Fitting a nanobody to a bacterial glutaredoxin

An isoleucine in a glycine-rich loop marked the center of this site on glutaredoxin from Melittangium. Beside it lay a helix bearing leucine and methionine side chains. All structures were modeled, and the effects on binding are estimates that no experiment has checked.

Target sequence: MSLVTLYTKKDCPYSRGAKALLNQMGIHYEDIDVTYDKRRLLEMMERSNGGISVPQIFIAGHHIGGFSELTRLQQRGDLTALLGGQEPAPSPS

Starting nanobody sequence: QVQLQESGGGLVQPGGSLRLSCAASGDLSRFNAVGWYRQAPGHQRELVAVKFSGDPPLYTESVKGRFTISRDNARKMVYLQMNSLKPEDTAVYYCNAQLLVVTPYDSYDIQYWGQGTQVTVSS

Folding the sequences together gives this model.
């Protein structure tokens, strides 16, 4: 189970960039390709409150935005903190 | 910059029809997508229909065959024709328009929303 979900398109450099960044950091993610999948495209739009651009990135169910937002989080060091802070609390809560 | 204003909502009996209109204050032809969303009390806002430039419309499953989205760029209007209305269609309906921005660095959306129009389907 991945804490990170990306909605992407096949020929999108920003989708590739987001995946490359996550791969470099060793972060697992679910890649949902919406290029030819209208059901998943509608799902993306609903979850992103109308967003049609790709990638659309979710961490622990929270909408982060796209490539620039992901890059900004990584540059500030907030990406690893967000992933650690968003994991289920160990016992006790 | 662009303002969207819905109209055409109201009270209708099950099986009835309504046509929603969404007036834009600016040029609709610039937008990559226009759409309709709805929100019932106690529920999350859900997509109803979307029309991308150059593509056939897409609809959520619960409204396929009953609802039709259209746009008239010359009149700066987006429409939602709602037929065979059911009580579960009761909601505030929102018009949405989206401008896709692509730069050398990123791709992102600028979204415009109307204030909503109430549709109530009851006996």
């Amino acid at each position: 189970m991945s804490l990170v979900t990306l909605y992407t398109k096949k020929d999108c450099p920003y989708s590739r960039g987001a995946k490359a960044l996550l791969n470099q950091m060793g972060i697992h993610y679910e890649d949902i390709d919406v290029t030819y999948d209208k059901r998943r495209l509608l799902e993306m739009m609903e979850r992103s409150n109308g967003g049609i651009s790709v990638p659309q990135i979710f961490i622990a169910g929270h909408h982060i935005g796209g490539f620039s937002e992901l890059t900004r989080l990584q540059q500030r060091g907030d990406l690893t903190a967000l992933l650690g802070g968003q994991e289920p609390a160990p016992s006790p809560s | 910059q662009v303002q969207l204003q819905e109209s055409g909502g109201g009270l209708v009996q099950p099986g009835g029809s309504l046509r929603l209109s969404c007036a834009a204050s600016g040029d609709l032809s610039r937008f990559n997508a226009v759409g309709w969303y709805r929100q019932a009390p106690g529920h999350q806002r859900e997509l109803v229909a979307v029309k991308f430039s150059g593509d056939p419309p897409l609809y959520t499953e619960s409204v396929k065959g009953r609802f039709t989205i259209s746009r008239d760029n010359a009149r700066k209007m987006v429409y939602l024709q709602m037929n065979s209305l059911k009580p579960e269609d009761t909601a505030v309906y929102y018009c949405n328009a989206q401008l896709l921005v692509v730069t050398p660095y990123d791709s992102y959306d600028i979204q415009y929303w109307g204030q909503g129009t109430q549709v109530t389907v009851s006996s």

Residues are numbered sequentially along each chain, not by an antibody scheme. The nanobody's A33 and F52 rested against that isoleucine, target I52, while its L47, V50 and L58 lay along the helix. Its CDR3 loop followed the target loop and extended to target Y14. Each mutant was compared with the template, the best design up to that point.

The first mutant was Y105W+D106G+Q111K, all in CDR3. Y105 had grazed target Y14, F67 and S68; D106 had hydrogen-bonded to target S68 near the like-charged E69; and Q111 had bonded to the target backbone at N49 and lain against G50. The predicted hold on the target tightened, and this mutant became the template. W105 remained peripheral, G106 only brushed Y14, and K111 bonded to the backbone of both S48 and N49. Relief of charge repulsion and the lysine's reach to backbone carbonyls were both plausible causes, but they could not be separated.

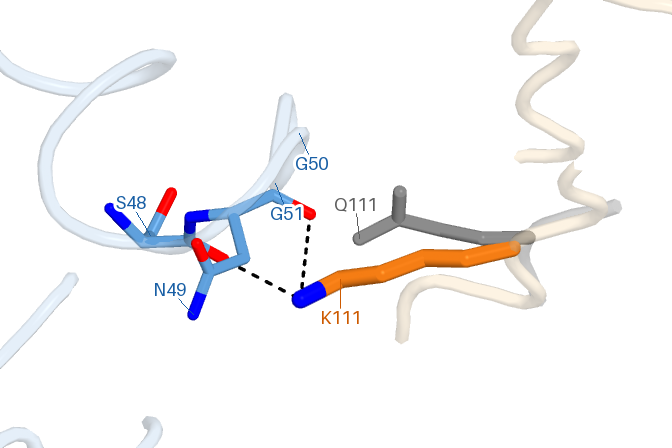
Q111K beside target S48, N49, G50 and G51, with the old side chain gray, the new one orange and target residues blue. These views use one predicted model apiece and draw its polar contacts as dashes; only those that persist from model to model count as bonds in the text.

In N32T+F52Y+D109S, all the altered positions adjoined target I52. Binder F52 had also met L41 and M45, while D109 had nestled against target G51 to S53, hydrogen-bonding to the backbone of I52 and S53 and to the side chains of S53 and Q56. Much worse binding was the likely result. No reliable arrangement of the complex emerged, so the loss could not be traced to any one change.

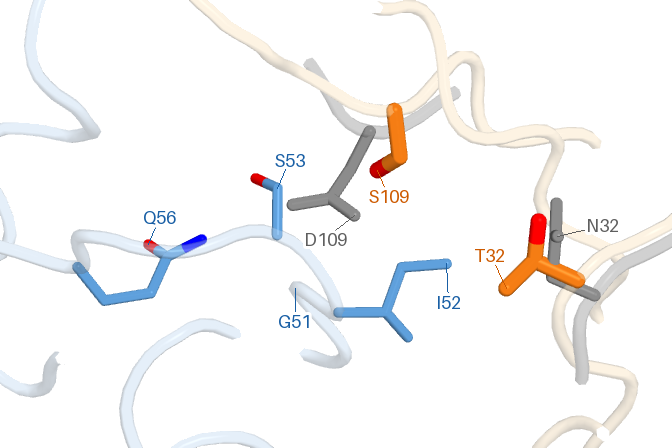
D109S and N32T near target G51, I52, S53 and Q56.

Q98N shortened a CDR3 side chain that had bonded to the backbone of target G50 and rested on G50 and I52. The computed strength of binding grew, and the change entered the template. N98 kept the hydrogen bond and the I52 contact but no longer pressed on G50. The shorter amide probably made the same bond with less crowding and less flexibility to surrender.

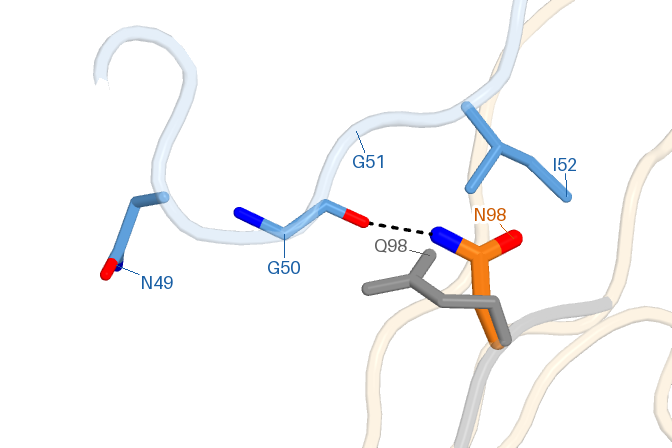
Q98N alongside target N49, G50, G51 and I52.

Next came S53T+W105Y+K111R. Binder S53, in CDR2, had made no lasting contact, W105 had skimmed the target, and K111 had bonded to the target backbone at S48 and N49. Predicted affinity decreased, and the template stayed. R111 preserved those bonds, Y105 bonded through its backbone to target S68, and binder S107 met Y14. However, binder L100 left I52, P104 lost a backbone bond to Y14, and D109 stopped pressing on target S53. CDR3 had apparently shifted, though the responsible change was unclear.

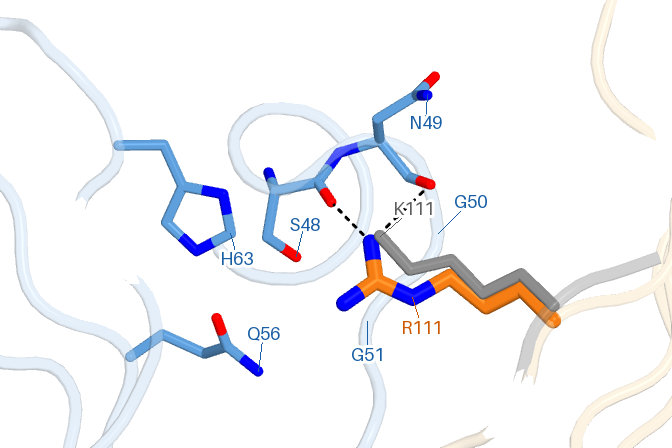
K111R with target S48 to G51, Q56 and H63.

L58Y replaced a CDR2 leucine that had leaned on K38 and L42 of the target helix. The modeled association was weaker than the template's, and leucine was retained. Tyrosine touched the same residues, so the contacts offered no explanation; a broad, flat ring may simply have fitted less well.

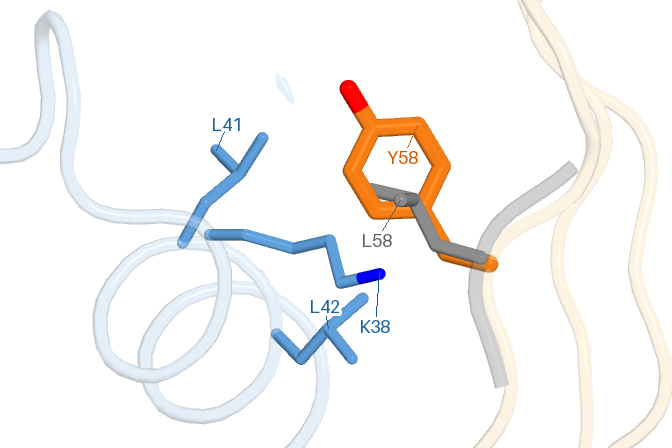
L58Y against target K38, L41 and L42.

G106P altered a CDR3 glycine that had only brushed target Y14. It appeared to diminish affinity greatly and was dropped. Proline settled against Y14 and binder N32 against I52, but the bonds from T103 to target Y14 and from D109 to target Q56 disappeared, as did the contact of framework W113 with target N49. Proline restricts the backbone where glycine frees it, so it probably distorted the loop well beyond its own position.

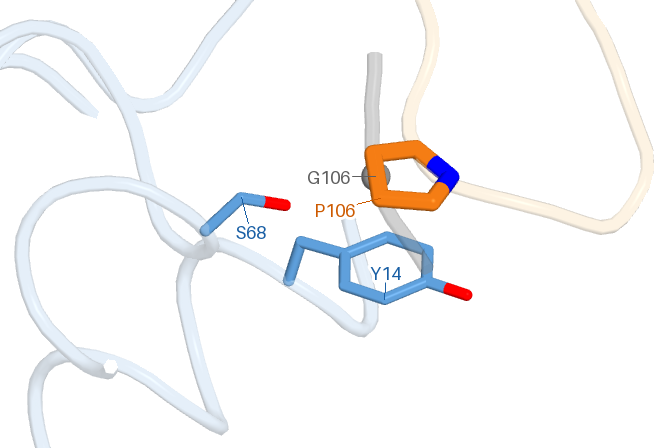
G106P near target Y14 and S68.

L58I+Y108R+D109K involved the leucine on target K38 and L42, a tyrosine grazing target S53, and the aspartate bonded to the target loop. The predicted grip became far looser, with no dependable docking, and the template stood. Lysine reversed the charge at 109 and could not accept hydrogen bonds as aspartate had, although the other changes may have contributed.

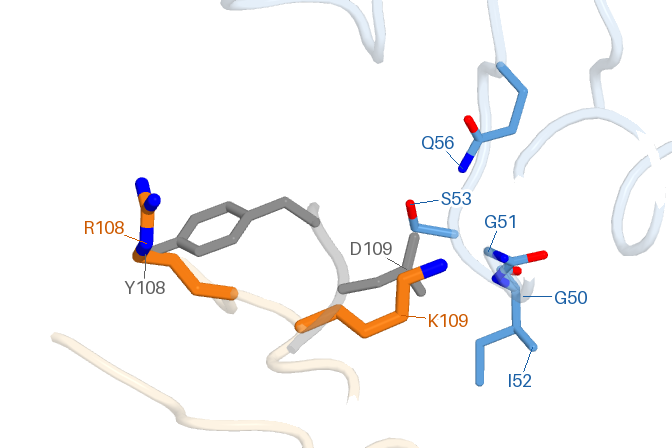
D109K and Y108R, laid onto the earlier design's pose, with target G50 to S53 and Q56.

F52N+G106N+D109N placed asparagine where the binder's phenylalanine had covered target L41, M45 and I52, its glycine had skirted Y14, and its aspartate had gripped the loop. Binding was likely much worse, and the mutant was set aside. Its placement was too uncertain for contacts to be read. Losing a nonpolar ring, backbone freedom or a negative charge could each have mattered.

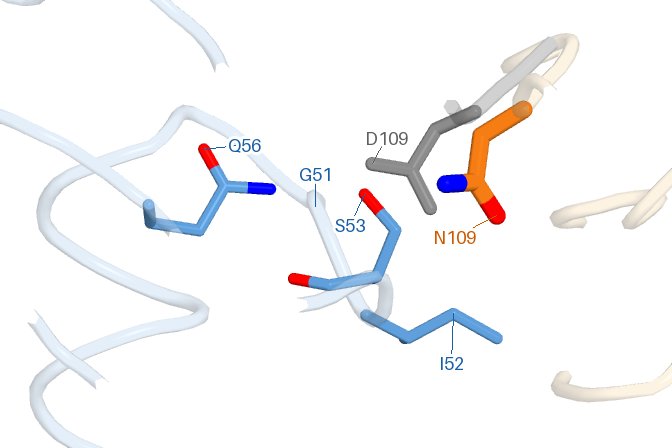
D109N, superimposed on the earlier design's pose, beside target G51, I52, S53 and Q56.

W105D exchanged the tryptophan that lightly touched target Y14, F67 and S68 for a small acid. The estimated strength of binding persisted, and the template was kept. Aspartate made the same glancing contacts, while the neighboring P104 lost its backbone bond to Y14. Tolerance of so different a side chain suggested that position 105 contributed little.

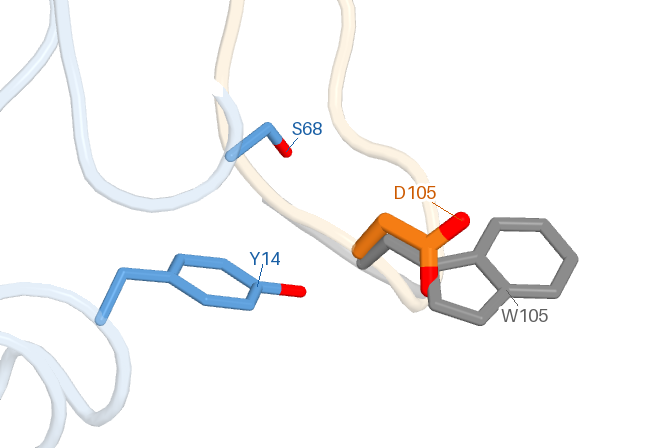
W105D near target Y14 and S68.

D109S was then made alone, trimming the side chain that had bonded to target I52, S53 and Q56. Computed affinity decreased, so aspartate stayed. Serine still touched I52 but made none of those hydrogen bonds. Binder L100 also left I52 and P104 lost its bond to Y14, although S107 gained contact there. A short hydroxyl apparently could not replace a carboxylate that engaged several donors at once.

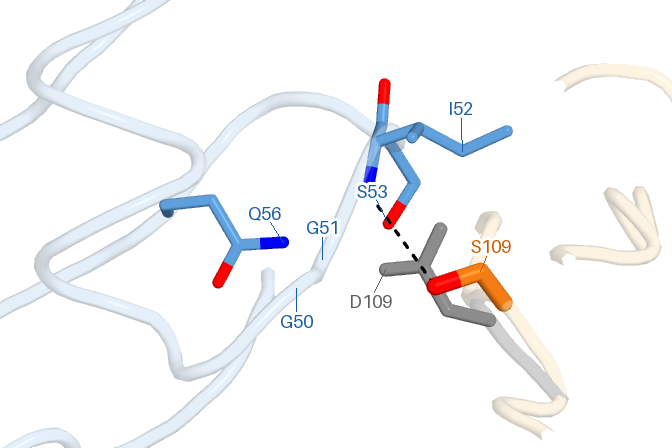
D109S facing target G50 to S53 and Q56.

N32R lengthened a CDR1 residue that had only just reached target I52 in the template. The modeled association was about as strong as before, and the change was not adopted. Arginine lay against I52, but binder D109 ceased to do so. One contact seemed merely to have replaced another.

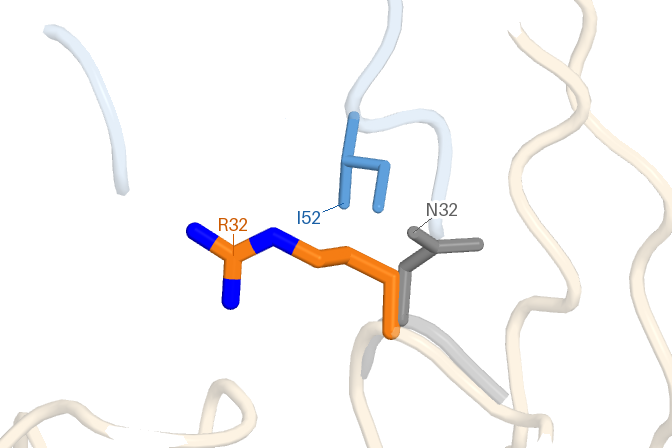
N32R next to target I52.

W105D+Y108Q+D109H changed the tryptophan skimming target Y14, F67 and S68, the tyrosine at the edge of target S53, and the loop-bound aspartate. It was predicted to diminish affinity sharply, gave no trustworthy complex and was discarded. Because W105D alone had been neutral, suspicion fell on the other changes, particularly the bulky, largely uncharged histidine at 109.

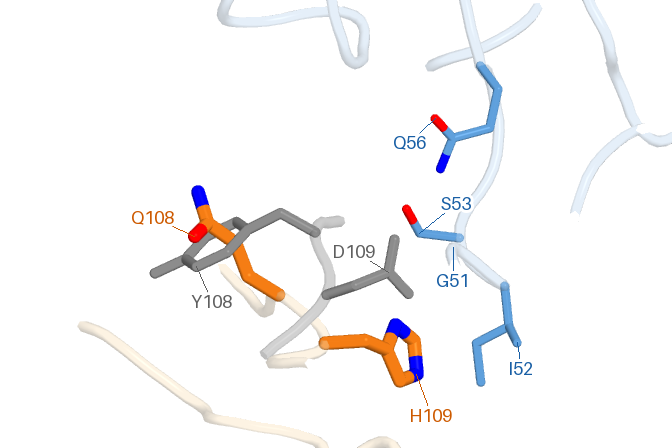
D109H and Y108Q, overlaid on the earlier design's pose, with target G51, I52, S53 and Q56.

F52W+G106I+D109T enlarged the ring on target L41, M45 and I52, added a side chain beside Y14, and replaced the aspartate bonded to I52, S53 and Q56. The expected hold was far looser, and the template remained. The model could not place this nanobody with confidence. Crowding, a stiffer loop and the missing carboxylate were all possible causes.

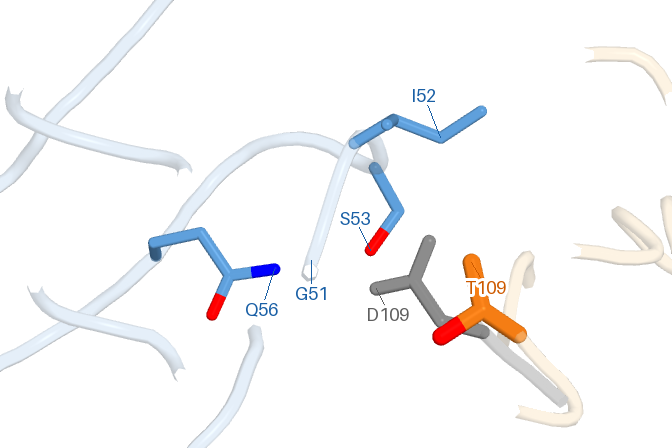
D109T, set onto the earlier design's pose, near target G51, I52, S53 and Q56.

V50W put a large ring in place of the CDR2 valine resting on target M45. The prediction was much worse binding, and valine was kept. Tryptophan reached both M45 and I52, and framework Y37 gained bonds to the target backbone at M45 and G50. Yet binder L100 parted from I52, and P104 from Y14. The ring probably wedged into an already filled space and displaced CDR3, a cost that its new contacts did not repay.

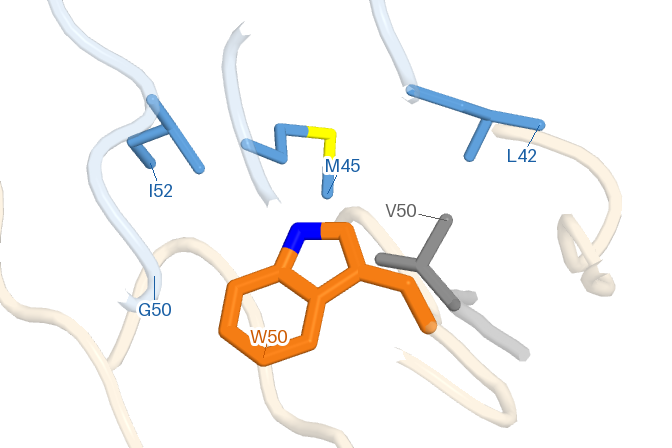
V50W among target L42, M45, G50 and I52.

D109N, on its own, kept the shape of the aspartate bonded to target I52, S53 and Q56 but removed its charge. The predicted strength of binding shrank markedly, and the template stood. Asparagine still touched I52 and bonded to S53, but the bonds to the I52 backbone and Q56 were gone, along with the binder's L100 contact on I52 and P104 bond to Y14. An amide swaps an accepting oxygen for a donor, so this result, like that for serine, implied a need for the carboxylate. The contacts did not explain why asparagine fared worse than serine.

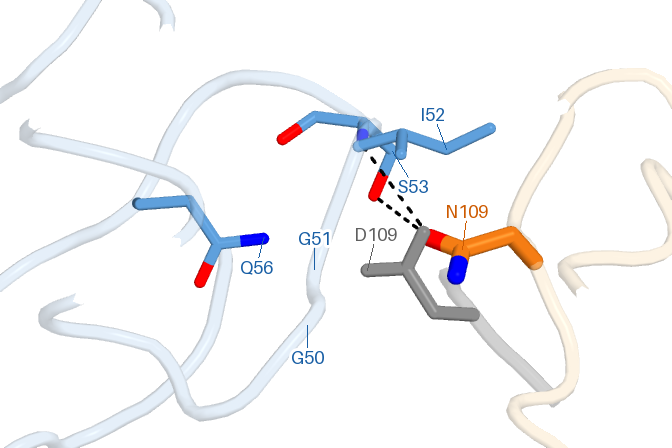
D109N opposite target G50 to S53 and Q56.

Y59F removed the hydroxyl from a CDR2 tyrosine that had grazed target L42. It seemed to leave predicted affinity intact, and the template was unchanged. Phenylalanine grazed L42 in the same way, suggesting that the hydroxyl had added little. The bond from binder P104 to target Y14 again vanished without evident cost.

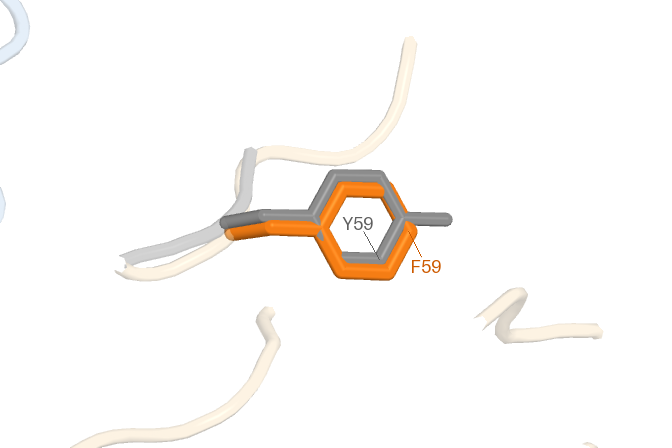
Y59F, with no target residue close enough to be drawn.

The best design overall was therefore Q98N+Y105W+D106G+Q111K. It was predicted to bind far better than the starting nanobody, with moderate confidence in the modeled interface.

Final nanobody sequence: QVQLQESGGGLVQPGGSLRLSCAASGDLSRFNAVGWYRQAPGHQRELVAVKFSGDPPLYTESVKGRFTISRDNARKMVYLQMNSLKPEDTAVYYCNANLLVVTPWGSYDIKYWGQGTQVTVSS

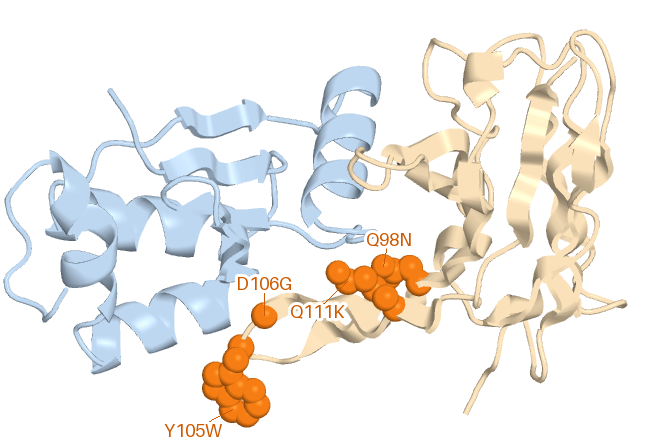
The final complex, with the target pale blue, the nanobody pale orange and side chains that differ from the start as orange spheres.

The predictions favored a binder that met the target loop from S48 to S53 with well-placed polar groups: aspartate at 109 for the I52 and S53 backbone and the S53 and Q56 side chains, and a short amide at 98 for the G50 backbone. Lysine at 111 and glycine at 106 belonged to the favored combination, though their separate benefits were not established. Target I52 and the helix residues L41, L42 and M45 took nonpolar cover from binder A33, L47, V50, F52, L58 and L100, with valine preferred to tryptophan at 50 and leucine to tyrosine at 58. Binder positions 32, 59 and 105 tolerated the single changes tried. The models argued against removing the carboxylate at 109, stiffening CDR3 with proline at 106, or forcing larger rings against the helix.